# Reading a minibinder interface, edit by edit

The target is a metal-binding protein from Rhodobacterales.

Target sequence: MTKTIDHCILICATCKGTGDANRMRAALAARVSKRFALRAVECMAGCDRPISVGLQGPGKTQYLFGEIETEADIEAISVFAQQYLTNETGWSKASDRPKELRNKTLARLPAPRSEGKL

Starting minibinder sequence: GPPLTDDEQFEKNNKILAPAYLKIEELAKTLSKKEVKDFIRKNYKKKSKQEQTNLYFYVVVVKAMQ

In silico complex, binder last:
Amino acid sequence: MTKTIDHCILICATCKGTGDANRMRAALAARVSKRFALRAVECMAGCDRPISVGLQGPGKTQYLFGEIETEADIEAISVFAQQYLTNETGWSKASDRPKELRNKTLARLPAPRSEGKL
Amino acid sequence: GPPLTDDEQFEKNNKILAPAYLKIEELAKTLSKKEVKDFIRKNYKKKSKQEQTNLYFYVVVVKAMQ
């Protein structure tokens, strides 16, 4: 089965440094669908609640979570990523998300309005 | 009536910030990520912390798609 990379998980490399971001990226890579590109990116404005993790997909609502630190948090991101992957719009109620993430949602953004972009 | 849920508050904020999101998309066509973030610091510094978080994350999203 050929899998197309069409989603992205963004991991902040600024707040806790590149080493911690790369460890987070590797841990998530072992857990999430191969349809997600995993990118360590510079500050996403979540530095007072490190580590911040963003999720995006084509035409979908976009999420930024903060305080992703523990194995339970990483597992929660992986569970949410699967929900997000199968959700056509990406939008879900807070009660449908893993409990570890309910108070850690920093932002939920609309899909960019530009044609041919996420 | 009941207070806004977190999801309803996020949607309300997205409506308020829509003009800023469109401006960011426009600027990002020609300016670097740093330059757009500098624009946000200068022009939206009175926005709430949550609003500024939304704007900075939007820059990252738009640039990641380029």

All structures and outcomes here are computed rather than measured, with each edit judged by the interface in a predicted complex.

## Mutant 1: Gln50→Leu

Q: Gln50, in the binder's third helix, hydrogen-bonds to the backbone of target Leu106. What does Gln50→Leu do?

A: The mutant ranks about level with the parent, meaning the best design so far, which for now is the starting sequence. Leu50 only grazes target Leu106, while binder Asp7 and Asn54 gain contacts with target Lys93 and Ala107, respectively. These may offset the lost hydrogen bond. An edit is carried forward only when its mutant ranks higher, so Gln50 stays.

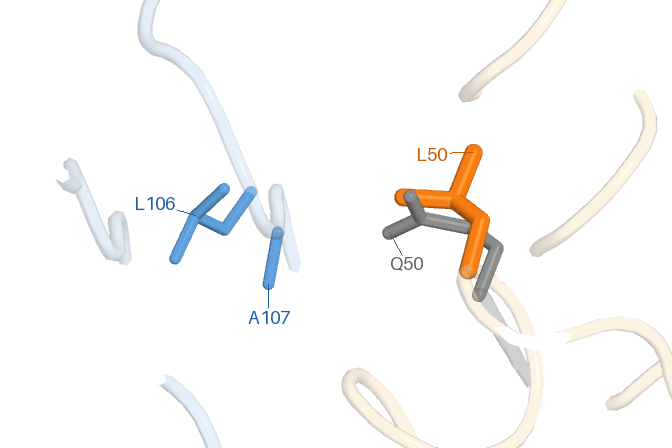
Gln50→Leu beside target Leu106 and Ala107, with the old side chain in gray, the new one in orange and target residues in blue. In every panel, a dashed line is a polar contact in that particular model; the text follows the consensus of the predictions, so the two can differ.

## Mutant 2: Met65→Phe

Q: Near the end of the binder's third helix, Met65 just brushes target Gln56. How does an aromatic ring fare in Met65→Phe?

A: The calculation has no clear preference. Phe65 rests against target Cys8 and Gln56, but this added packing appears to count for little.

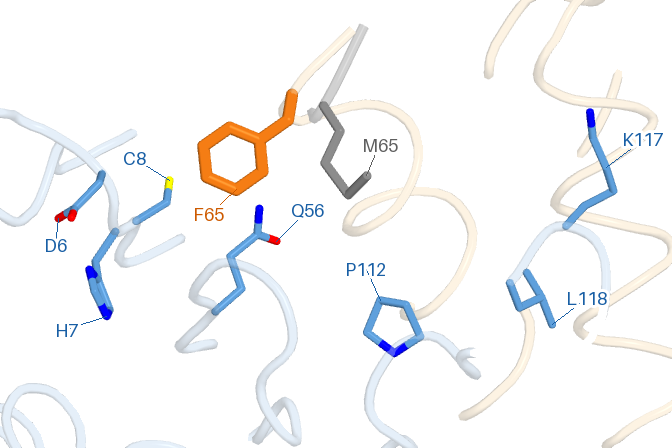
Met65→Phe with nearby target residues, including Cys8, Gln56 and Pro112.

## Mutant 3: Glu25→His

Q: Glu25, in the binder's first helix, hydrogen-bonds to the backbone of target Arg113 and Ser114. What follows from Glu25→His?

A: The ranking hardly moves. His25 lies against target Pro112 and Arg113 without those hydrogen bonds. Ring packing may compensate, or the bonds may be worth little to begin with.

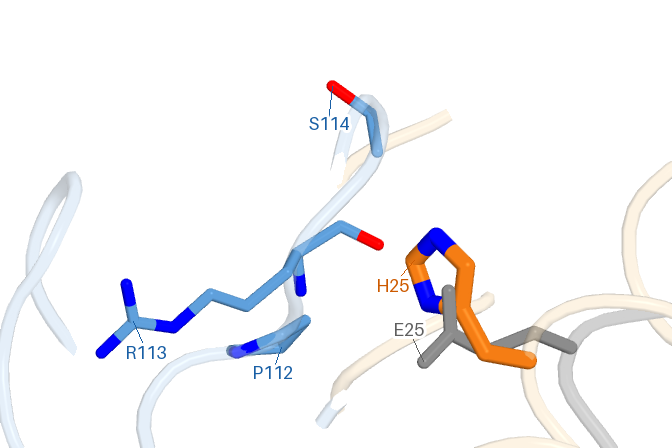
Glu25→His alongside target Pro112, Arg113 and Ser114.

## Mutant 4: Lys49→Asn

Q: Lys49, in the binder's third helix, forms a salt bridge with target Asp48. What happens when Lys49→Asn puts a short, neutral side chain there?

A: The edit is computed to be about neutral. Asn49 has no consistent contact with the target, which suggests that the bridge contributes little, perhaps because water competes for both charges.

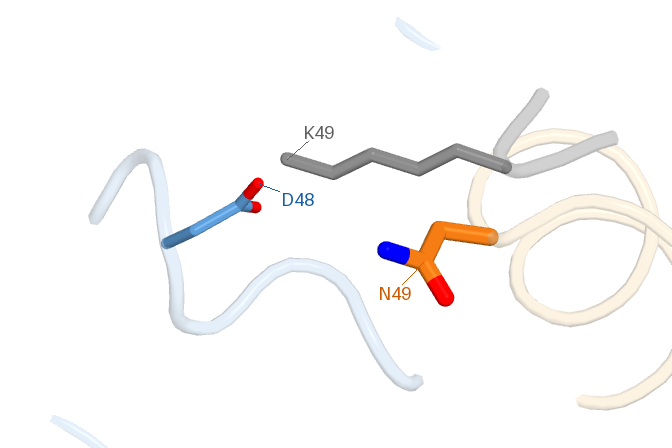
Lys49→Asn near target Asp48.

## Mutant 5: Phe57→Val/Met65→Ser

Q: In the binder's third helix, Phe57 sits among target Met44, Gly54, Tyr63, Leu64 and Leu109, while binder Met65 skims target Gln56. Where does Phe57→Val/Met65→Ser rank?

A: It comes out roughly even with the parent. Val57 retains only target Leu64 and Leu109, Ser65 still skims target Gln56, and binder Tyr58 gains contact with target Pro110. Valine may preserve the most useful hydrophobic packing, although the effects of the paired edits cannot be separated.

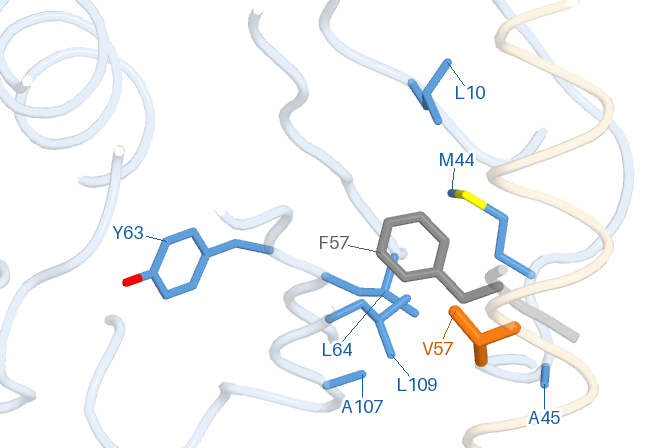
Phe57→Val among target residues including Met44, Tyr63, Leu64 and Leu109.

## Mutant 6: Lys49→Arg

Q: Binder Lys49 pairs with target Asp48 through an amino group. Does it matter if Lys49→Arg supplies a guanidinium group instead?

A: The calculation treats the two much alike. Arg49 keeps the salt bridge. Since asparagine drops it with the same outcome, this charge pair seems optional.

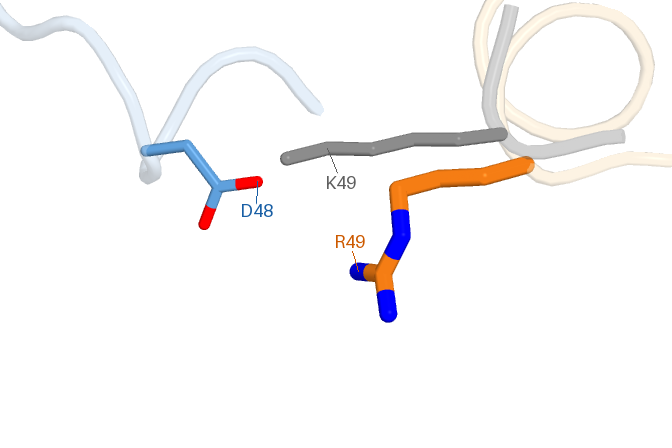
Lys49→Arg near target Asp48.

## Mutant 7: Met65→Leu

Q: The parent's Met65 makes only glancing contact with target Gln56. What comes of the branched side chain in Met65→Leu?

A: The mutant ranks about the same. Leu65 settles against target Pro112, a chemically reasonable nonpolar pairing that apparently adds little.

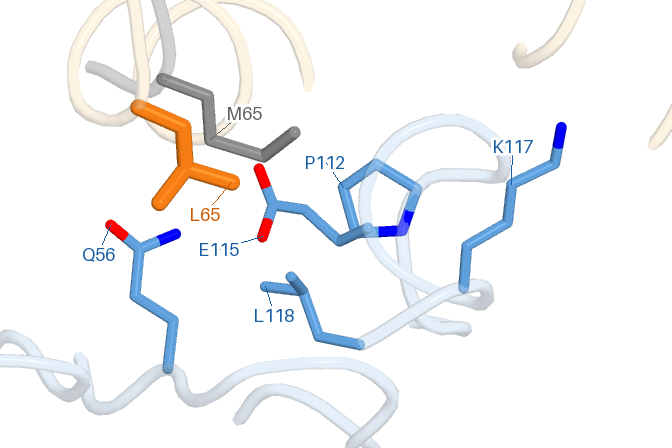
Met65→Leu with target residues including Gln56, Pro112 and Lys117.

## Mutant 8: Leu22→Ile

Q: Leu22, in the binder's first helix, scarcely reaches target Arg113. What is the effect of moving its branch point with Leu22→Ile?

A: The edit is neither favored nor disfavored. Ile22 makes fuller contact with target Arg113, but the two side chains are probably too similar in size and chemistry for that to matter.

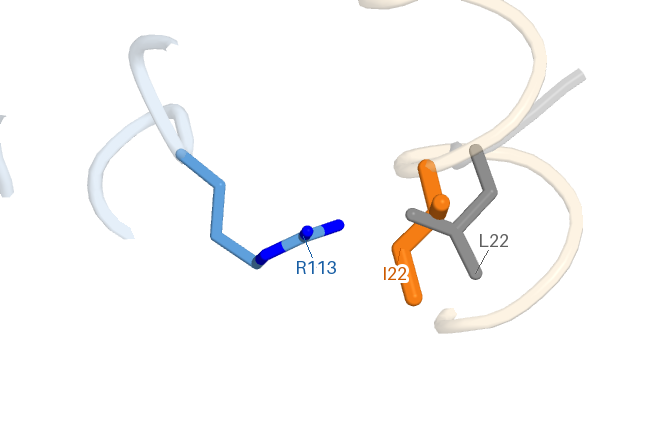
Leu22→Ile next to target Arg113.

## Mutant 9: Asn54→Trp

Q: Asn54, in the binder's third helix, is a small polar residue lying against target Leu109. How does the much larger side chain of Asn54→Trp compare?

A: Parent and mutant rank about equally. Trp54 contacts target Ala107 and Leu109 and hydrogen-bonds to the backbone of target Leu106. Meanwhile, binder Phe10 loses its contact with that same Leu106, so the bulky ring may cost about as much as it adds.

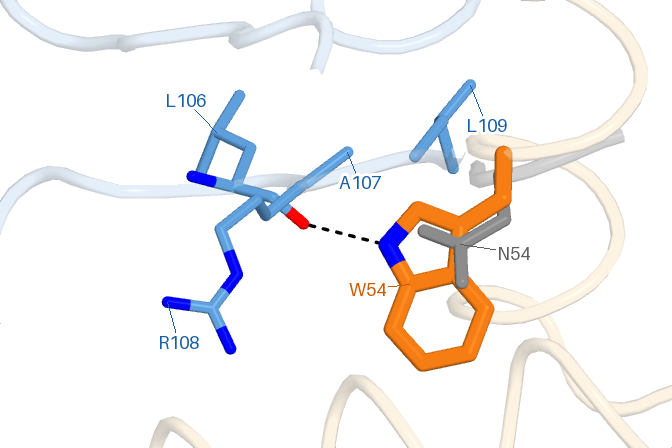
Asn54→Trp beside target Leu106, Ala107, Arg108 and Leu109.

## Mutant 10: Met65→Gln

Q: Binder Met65 lightly touches target Gln56. What if Met65→Gln substitutes a polar side chain of similar length?

A: The computed effect is negligible. Gln65 has only faint contacts with target Gln56, Gln62 and Pro112. With aromatic, aliphatic and polar replacements all ranking alike, this position appears permissive.

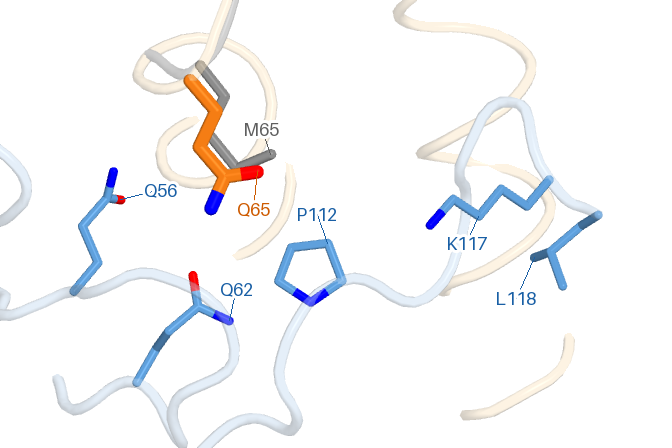
Met65→Gln with target residues including Gln56, Gln62 and Pro112.

## Mutant 11: Glu25→Ser

Q: Binder Glu25 reaches across to hydrogen-bond with the backbone of target Arg113 and Ser114. What does shortening it with Glu25→Ser do?

A: The ranking is essentially unchanged, although Ser25 makes no lasting target contact. Both serine and histidine give up the hydrogen bonds without penalty, so those bonds probably carry little of the interface.

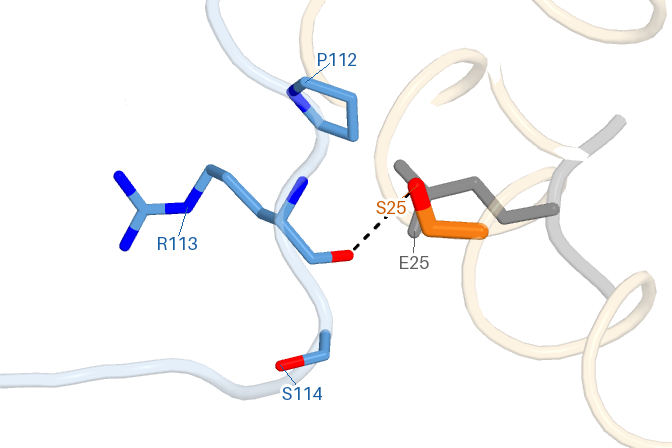
Glu25→Ser alongside target Pro112, Arg113 and Ser114.

## Mutant 12: Glu11→Asp/Val61→Ala

Q: Glu11, in the binder's first helix, forms a salt bridge with target Arg108. Val61, in its third helix, touches target Gln62 and Pro112. How does Glu11→Asp/Val61→Ala fare?

A: This mutant is favored by the calculation and becomes the parent, carrying both edits forward. Asp11 keeps the bridge, while Ala61 gives up valine's packing and forms a hydrogen bond from its own backbone to target Gln56. The smaller residue may let the helix sit closer, or the shorter acid may make a better bridge. Neither edit is tested alone, so the credit belongs to the pair.

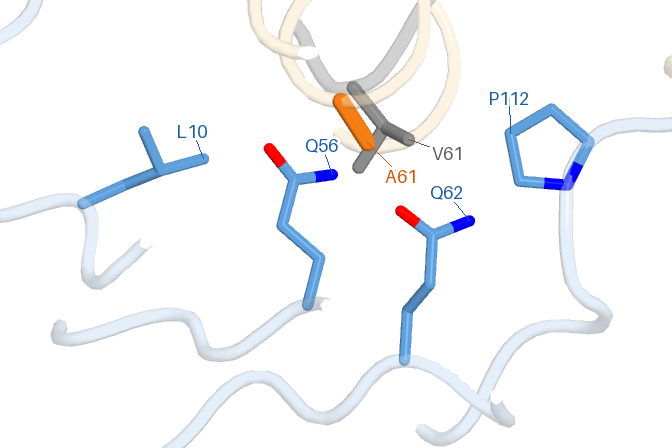
Val61→Ala with target Leu10, Gln56, Gln62 and Pro112.

## Mutant 13: Tyr58→Leu/Ala64→Leu

Q: In the new parent's third helix, Tyr58 leans on target Leu109. Binder Ala64 touches target Leu10 and hydrogen-bonds through its backbone to target Arg39. What results from Tyr58→Leu/Ala64→Leu?

A: The mutant ranks about level, and neither edit is kept. Leu58 still meets target Leu109, while Leu64 contacts target Leu10 and Val41 but loses the hydrogen bond. Elsewhere, binder Asp7 gains contacts with target Lys93 and Ala94, whereas binder Glu25 and Gln50 lose hydrogen bonds to the target backbone. These gains and losses plausibly cancel.

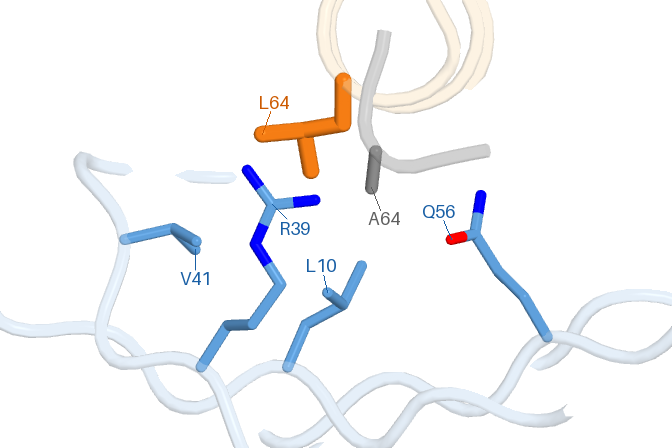
Ala64→Leu with target Leu10, Arg39, Val41 and Gln56.

## Mutant 14: Tyr58→Ser

Q: Binder Tyr58 again starts out against target Leu109. What happens with the small polar side chain of Tyr58→Ser?

A: The edit is strongly disfavored by the calculation, and Tyr58 stays. The prediction cannot place the binder reliably, so there are no new contacts to interpret. Because leucine is tolerated here, at least alongside Ala64→Leu, the likely requirement is hydrophobic bulk more than the tyrosine ring itself.

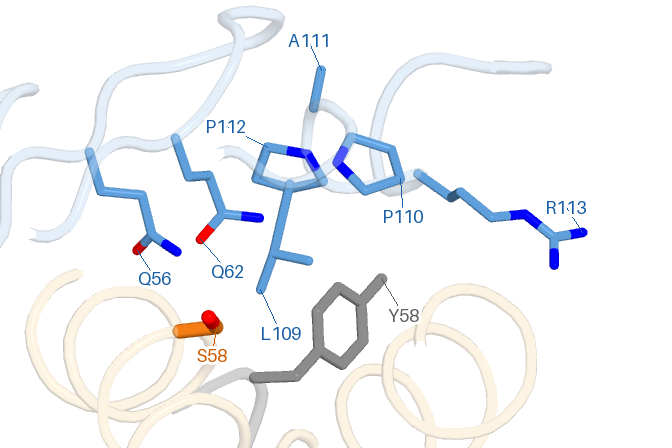
Tyr58→Ser with target residues including Gln62, Leu109, Pro110 and Pro112.

## Mutant 15: Asn54→Met

Q: Binder Asn54 still lies against Leu109, on a strand of the target. Where does Asn54→Met rank?

A: It ranks far higher and becomes the parent. Met54 covers target Ala107 as well as Leu109. Binder Phe57 gains contact with target Gln62, binder Met65 shifts from target Gln56 to Pro112, and binder Gln50 loses its hydrogen bond to target Leu106.

A nonpolar side chain should suit this nonpolar patch, yet tryptophan reaches the same two residues without benefit in the earlier parent. The difference may be that slender, flexible methionine fills the space without crowding its neighbors.

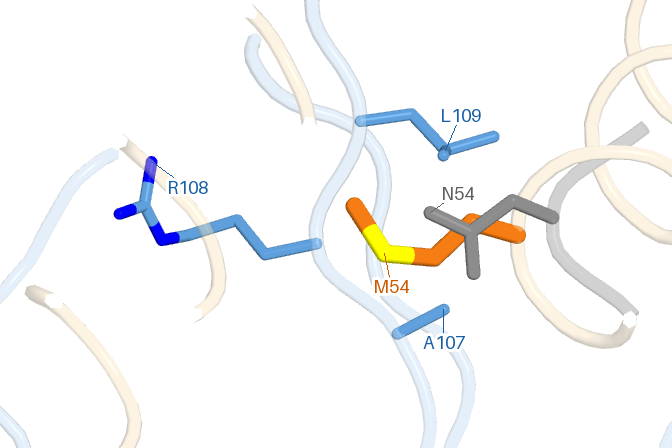
Asn54→Met beside target Ala107, Arg108 and Leu109.

## Mutant 16: Asp6→Glu

Q: Asp6, in the binder's first helix, is only just in contact with target Arg102. What does lengthening the acid with Asp6→Glu do?

A: The calculation shows no real preference, so Asp6 stays. Glu6 forms a salt bridge with target Arg97, binder Asp7 gains a hydrogen bond to the backbone of target Ala94, and binder Met65 regains target Gln56. As at binder position 49, a charge pair seems to bring little net benefit.

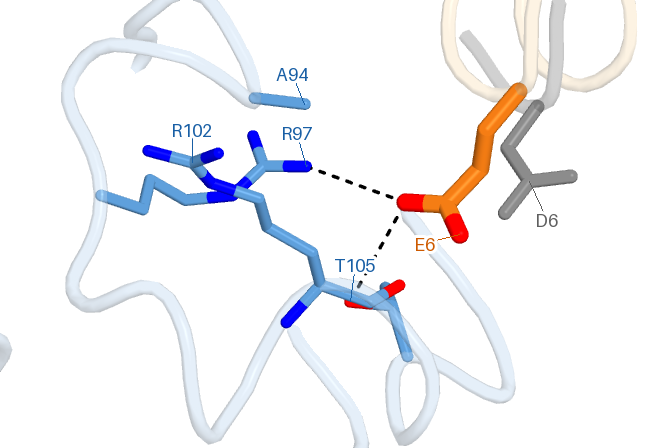
Asp6→Glu with target Ala94, Arg97, Arg102 and Thr105.

## Mutant 17: Tyr56→Leu

Q: Tyr56, in the binder's third helix, has only marginal contact with target Ala45 in this parent. What is the effect of Tyr56→Leu?

A: The edit is computed to be favorable and is kept. Leu56 likewise only grazes target Ala45, so the local contacts do not explain the result. Binder Asp7 gains a hydrogen bond to the backbone of target Ala94, but that also appears in mutant 16 without benefit. Leucine's tendency to form helices may help support the binder's fold.

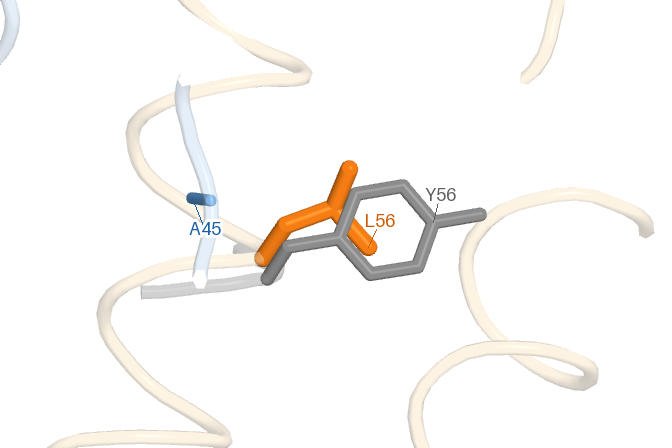
Tyr56→Leu near target Ala45.

## The resulting design

Mutant 17 is the best design overall. It carries Glu11→Asp/Asn54→Met/Tyr56→Leu/Val61→Ala, ranks far higher than the start, and has a confidently predicted interface.

Final sequence: GPPLTDDEQFDKNNKILAPAYLKIEELAKTLSKKEVKDFIRKNYKKKSKQEQTMLLFYVVAVKAMQ

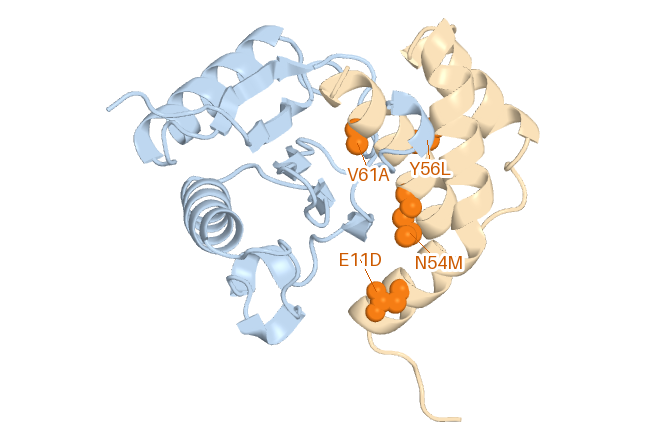
The final complex, with the target in pale blue, the binder in pale orange and side chains that differ from the start as orange spheres.

## What this target wants from a binder

The predictions favor well-fitted hydrophobic side chains around target Ala107 and Leu109. Both large effects arise here, from the binder's third helix. Position 54 does best with methionine, while tryptophan offers no advantage over asparagine. Position 58 appears to need nonpolar bulk, such as tyrosine or leucine. Between them, binder Phe57 contacts target Gly54, Tyr63, Leu64 and Leu109, though valine is tolerated in a double mutant.

The first helix holds the same stretch of the target in the model. Binder Asp7 forms salt bridges with target Arg97 and Arg108, binder Phe10 lies along target Thr105 to Arg108, and binder Asn14 hydrogen-bonds to the backbone of target Arg108. These three positions are never edited, so their importance is inferred from contacts alone.

The calculation also favors leucine over tyrosine at binder position 56, and the combination of aspartate at 11, facing target Arg108, with alanine at 61, beside target Gln56. Binder positions 6, 22, 25, 49, 50 and 65 accept the replacements tried with little effect.

The predictions argue most clearly against a small polar residue at binder position 58. They also give little reward for simply adding contacts, since extra packing or a new salt bridge often leaves the ranking where it is. For stronger predicted binding, the first priority is a snug nonpolar fit around target Leu109.